# A nanobody against the addiction module toxin RelE

The target was the addiction module toxin RelE, from Bacteria candidate phyla.

Target sequence: MADWKFIITSEAEADLDKLDEQIRQRILEKLKWFKENFDKIIPIPLGGEWKGFFKLRVGDWRIIYEIEILKKLITIHHIGRRDKIYKE

Starting nanobody, numbered sequentially along the chain: EVQLVESGGGLVQAGGSLRLSCAASGSTSGFYKMGWYRQAPGKQRVVVASIISVDIIYYSNSVKGRFTISRDNAKNTVYLQMNSLKPEDTAVYYCWLPLSLSNQYWGQGTQVTVSS

Predicted complex (target, then binder):
């Protein structure tokens, strides 16, 4: 299994706190799957003002994350609906 | 009702280490994160580290690389390993369990004092 480290920003924690419990559970289950399978997936990059970041899909919701290869570090930056999250 | 029991604080010389523990008991079903805050004399309580239910972690910039948060889900216990302690780490450290935005539980706090 990969030795990648997973961290979360204060902004993404606040995003989790605001979610309905049912949606939060779906996000947390996807994050568990993401951690367990990161070494086997191909990250989906974002463009524009989000260049350098990647996305993970959960239904209508998106998780924006960053990869620092040298540190083997994944940072969860934002969690939000697809139609709103990229405008911030 | 939720009870938080903290241990591991104390007096230590700069460069030393301490390990804090916080066990949660009672009606803890549904919580998704635990963490540590600290409050230095005359300052506001600030976040040190938090860990969500899937072991994804936040560290404040002032403790990255020196502190490590971990947990034992079977025991509902969170730990804070504090290495390379500095006098500016002196504070009361609070265990924190947010069940929701409006329903948060705090421990009584444990004093950490780092002498130069």

Every structure and binding effect described here was computed rather than measured.

## CDR2 and the start of the target's helix

The first mutant carried Y58D in CDR2, where the binder's Tyr58 had rested against the target's Ser10. The predicted binding verdict was unfavorable, and the starting design remained the template. No reliable pose emerged. Aspartate probably gave up useful ring surface while bringing negative charge near the target's Glu13.

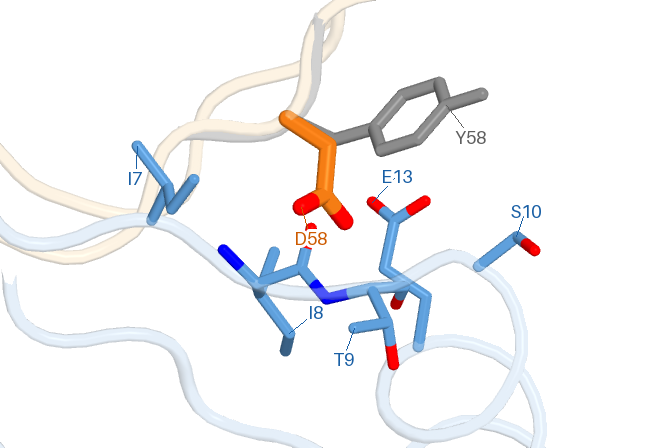
Y58D laid onto the template's pose near target Ser10 and Glu13, with the old side chain gray, the new one orange and target residues blue. These views use one predicted model apiece and draw its polar contacts as dashes; only those that persist from model to model count as bonds in the text.

Next came I52F with Y58F. The binder's Ile52 had only grazed the target's Leu16 and Leu28, while Tyr58 lay against target Ser10. The pair boosted predicted affinity and became the template. Phe52 packed against the target's Ile8, Glu13 and Leu16, and Phe58 against its Thr9, Ser10 and Glu13. Fuller nonpolar coverage may explain the gain, though neither substitution could be credited alone.

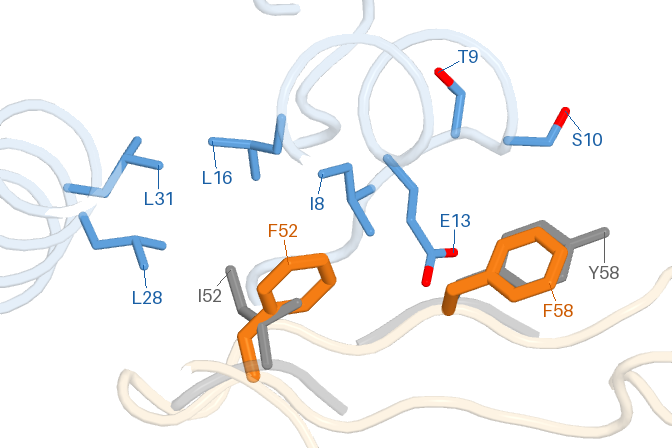
I52F and Y58F beside target Ile8, Thr9, Ser10, Glu13 and Leu16.

## Around the target's helices

K33N replaced the CDR1 lysine that formed salt bridges with the target's Glu13 and Asp17. The mutant's modelled grip loosened sharply, and it found no convincing pose. Short, neutral asparagine presumably could not serve this acidic patch.

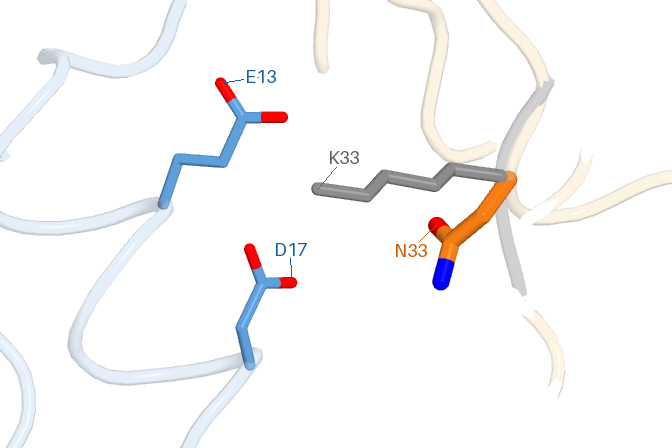
K33N laid onto the template's pose, facing target Glu13 and Asp17.

S100D changed a CDR3 serine with no steady hold on the target. Predicted affinity stayed about level, so the template was kept. Asp100 made no lasting contact either, suggesting that its charge had little to act on.

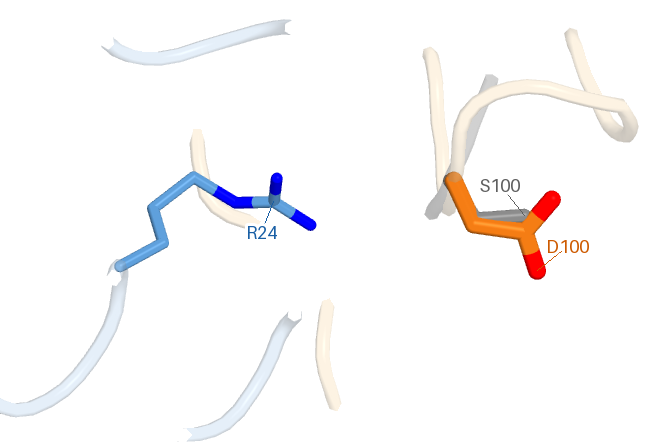
S100D with target Arg24.

## The target's strand and nearby loop positions

I57L altered a CDR2 residue whose backbone hydrogen-bonded to the backbone of the target's Phe6 and Ile8. The computed verdict was favorable, and this mutant became the template. Leu57 kept the pairing, and the binder's Phe58 gained packing against target Ile8. Leucine branches farther from the backbone than isoleucine, which may have let the segment settle more snugly.

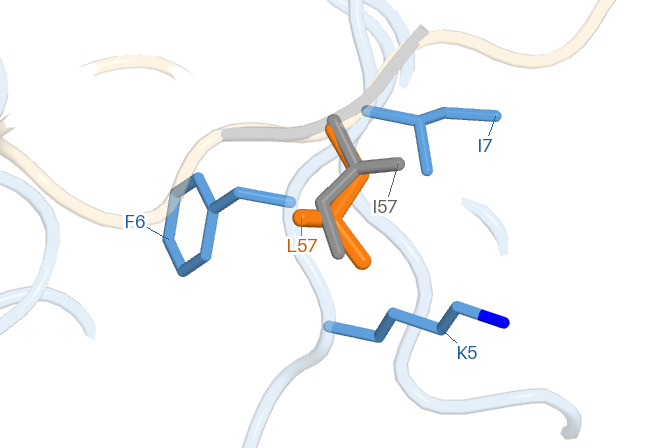
I57L alongside target Lys5, Phe6 and Ile7.

G30E added a side chain to a CDR1 position that had no consistent target contact. It left predicted affinity essentially intact, and the template stood. Glu30 also stayed unengaged, probably remaining in solvent.

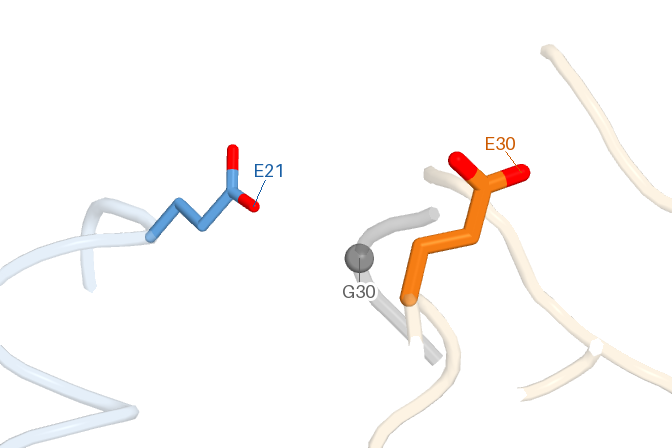
G30E with target Glu21.

D55M replaced a CDR2 aspartate that, in this template, only brushed the target's Phe6 and Lys35. The modelled grip weakened greatly, with no dependable pose. Such light contacts did not explain the loss, though aspartate may have supported the loop's turn or complemented the target's nearby lysines.

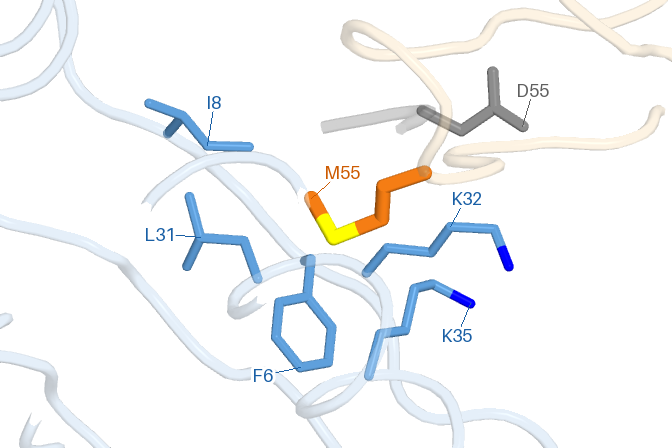
D55M near target Phe6, Lys32 and Lys35.

G30K and F52E came together. The binder's Gly30 had no steady partner, whereas Phe52 lay against the target's Ile8, Glu13 and Leu16. Predicted affinity fell far below the template's, and the mutant could not be placed with confidence. Glu52 was the likelier cause, since it would put negative charge on a largely nonpolar patch beside target Glu13, but it was not tested alone.

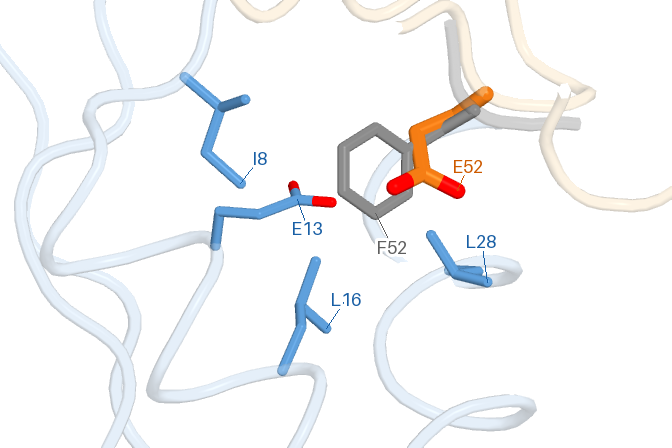
F52E among target Ile8, Glu13, Leu16 and Leu28.

## CDR1 and the target's Glu13 and Asp17

K33S returned to the binder lysine that bridged the target's Glu13 and Asp17. The predicted verdict was strongly unfavorable, and no trustworthy pose appeared. Like asparagine, serine lacked both reach and charge, which likely left the acidic pair unpartnered.

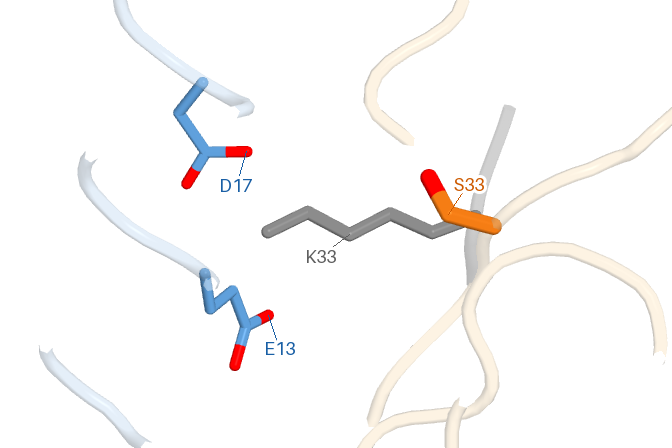
K33S laid onto the template's pose, opposite target Glu13 and Asp17.

Y32V was combined with S50Y. The binder's Tyr32 had hydrogen-bonded to target Asp17 and leaned on target Arg24, while its Ser50 hydrogen-bonded to target Glu13. The pair severely compromised predicted affinity and gave no reliable pose. Valine could not supply tyrosine's hydrogen bond, and a ring at position 50 may have crowded the interface. Either could have been responsible.

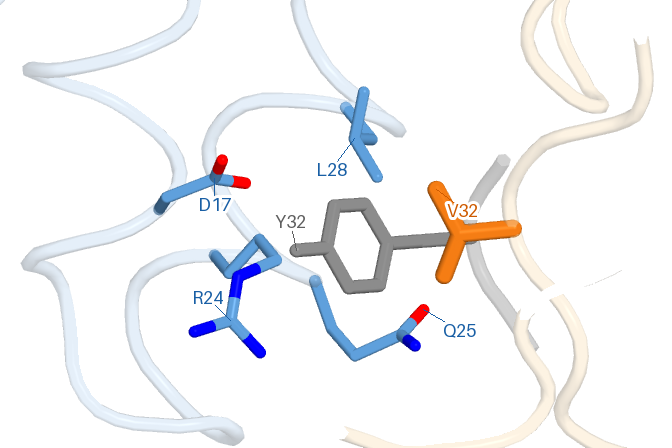
Y32V near target Asp17, Arg24 and Leu28.

K33R put arginine in place of the binder lysine paired with target Glu13 and Asp17. The modelled grip loosened, though less than with asparagine or serine. Arg33 retained the salt bridges and added packing against target Glu13, so the contacts did not explain the decline. Positive charge seemed to preserve the pose, while lysine's smaller tip perhaps fitted better.

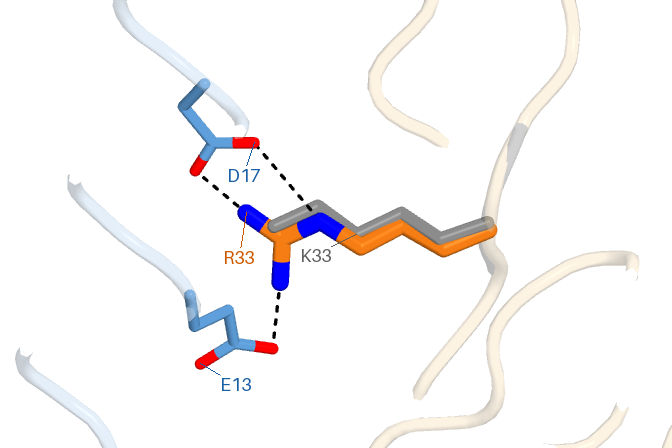
K33R with target Glu13 and Asp17.

Y32N arrived with the reversion L57I. The binder's Tyr32 had engaged target Asp17 and Arg24, and Leu57 had paired with the backbone of target Phe6 and Ile8. Predicted affinity dropped steeply, without a convincing pose. Isoleucine had already been the weaker choice at 57, but earlier designs had docked with it, so losing the tyrosine probably added to the damage.

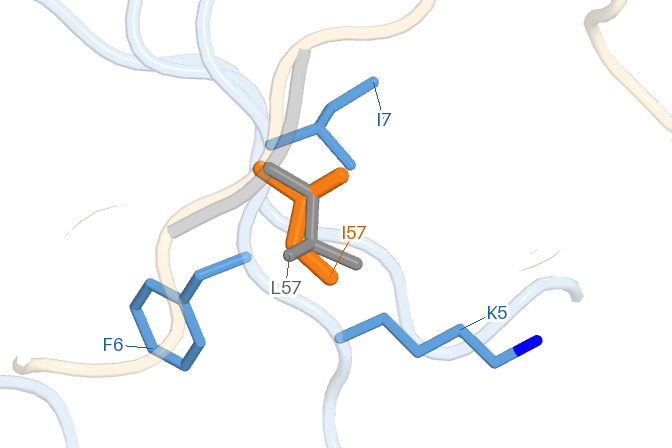
L57I beside target Lys5, Phe6 and Ile7.

## CDR3 and its CDR1 neighbors

P98A replaced a CDR3 proline that made no steady target contact. The computed verdict was favorable, and the mutant became the template. Ala98 did not engage the target either, but the binder's Tyr32 gained packing on target Leu28 and its Leu101 on target Asp17. Meanwhile, binder Ser50 lost its hydrogen bond to target Glu13. Removing proline's backbone constraint may have let the loops reseat.

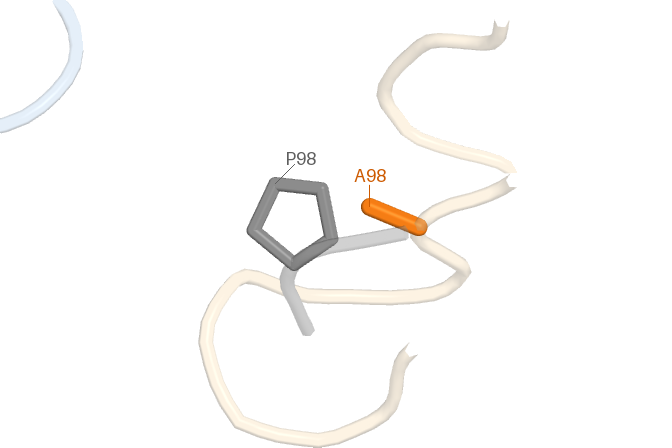
P98A, with no target residue close enough to be drawn.

Y32V was then paired with L101F. The binder's Tyr32 had hydrogen-bonded to target Asp17 and covered target Arg24 and Leu28, while Leu101 rested on that same aspartate. The substitutions badly compromised predicted affinity, leaving no dependable pose. Losing the tyrosine was a plausible cause, although the bulkier Phe101 may have contributed.

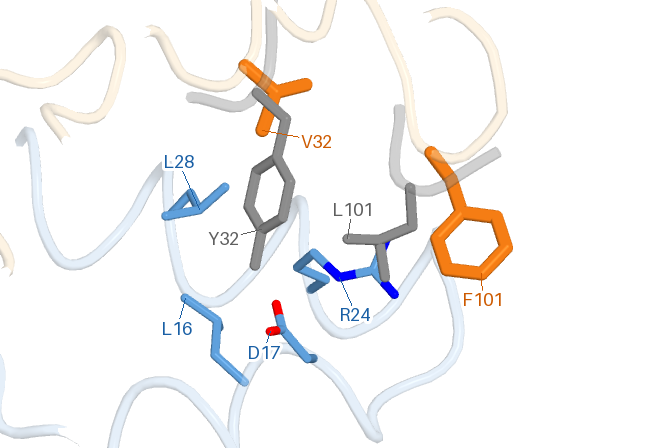
Y32V and L101F near target Leu16, Asp17, Arg24 and Leu28.

Y32L with L101Y changed the same binder positions, which had both touched target Asp17, with Tyr32 also reaching target Arg24 and Leu28. The modelled grip slackened greatly. Leu32 merely skimmed target Leu28, Tyr101 lay against target Arg24, and the binder's Phe52 lost its packing on target Glu13. A tyrosine in CDR3 apparently could not stand in for the one in CDR1.

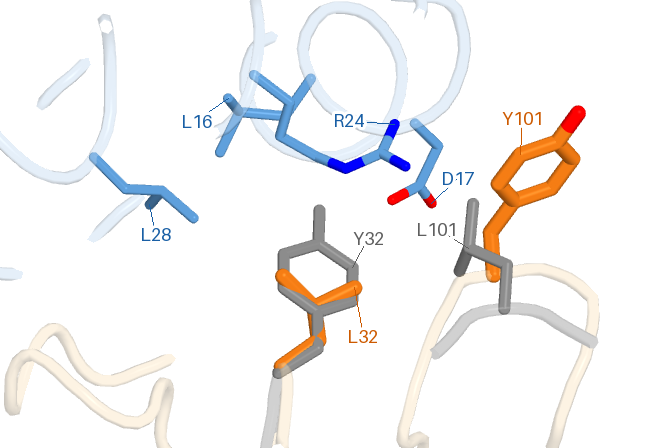
Y32L and L101Y near target Leu16, Asp17, Arg24 and Leu28.

Y32V with K33R altered the binder's hydrogen bond to target Asp17, its packing on target Arg24 and Leu28, and its salt bridges to target Glu13 and Asp17. Predicted affinity fell far below the template's, and no reliable pose emerged. Arginine alone had cost less and kept a pose in an earlier template, suggesting that valine deepened the loss.

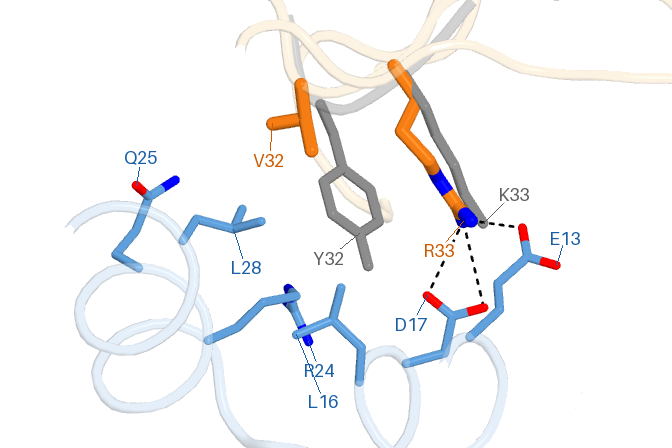
Y32V and K33R near target Glu13, Asp17, Arg24 and Leu28.

## The whole interface

The best design carried I52F, I57L, Y58F and P98A. Its predicted binding was far better than that of the starting nanobody, and its modelled interface was moderately confident.

Final sequence: EVQLVESGGGLVQAGGSLRLSCAASGSTSGFYKMGWYRQAPGKQRVVVASIFSVDILFYSNSVKGRFTISRDNAKNTVYLQMNSLKPEDTAVYYCWLALSLSNQYWGQGTQVTVSS

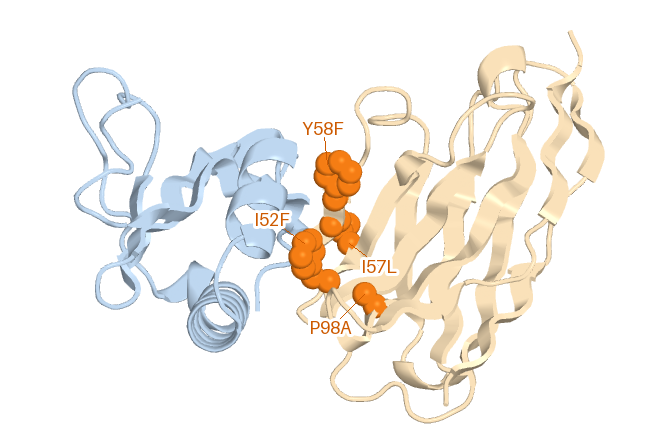
The final complex, with the target pale blue, the binder pale orange and the side chains that differ from the start as orange spheres.

On the helical face, the predictions favored binder Lys33 against the target's Glu13 and Asp17, ahead of arginine and far ahead of short neutral residues. They also favored binder Tyr32, offering a hydroxyl to target Asp17 and a ring to target Arg24 and Leu28. Every mutant lacking it fared much worse, though each carried another substitution too.

Along the target's strand, the models favored backbone pairing through binder Leu57, flanked by nonpolar side chains. Phe52 and Phe58 covered the surface around target Ile8 and Glu13. Ile56, never varied, packed on target Phe6, Ile7, Ile8, Leu31 and Lys35, and Val54 met target Lys32.

Elsewhere in the binder, the predictions favored alanine over proline at 98 and keeping Asp55 rather than methionine, while acidic residues at 30 and 100 made little difference. They argued against negative charge at 58 and, less certainly because the substitutions came in pairs, against negative charge at 52 or aromatic bulk at 50 and 101.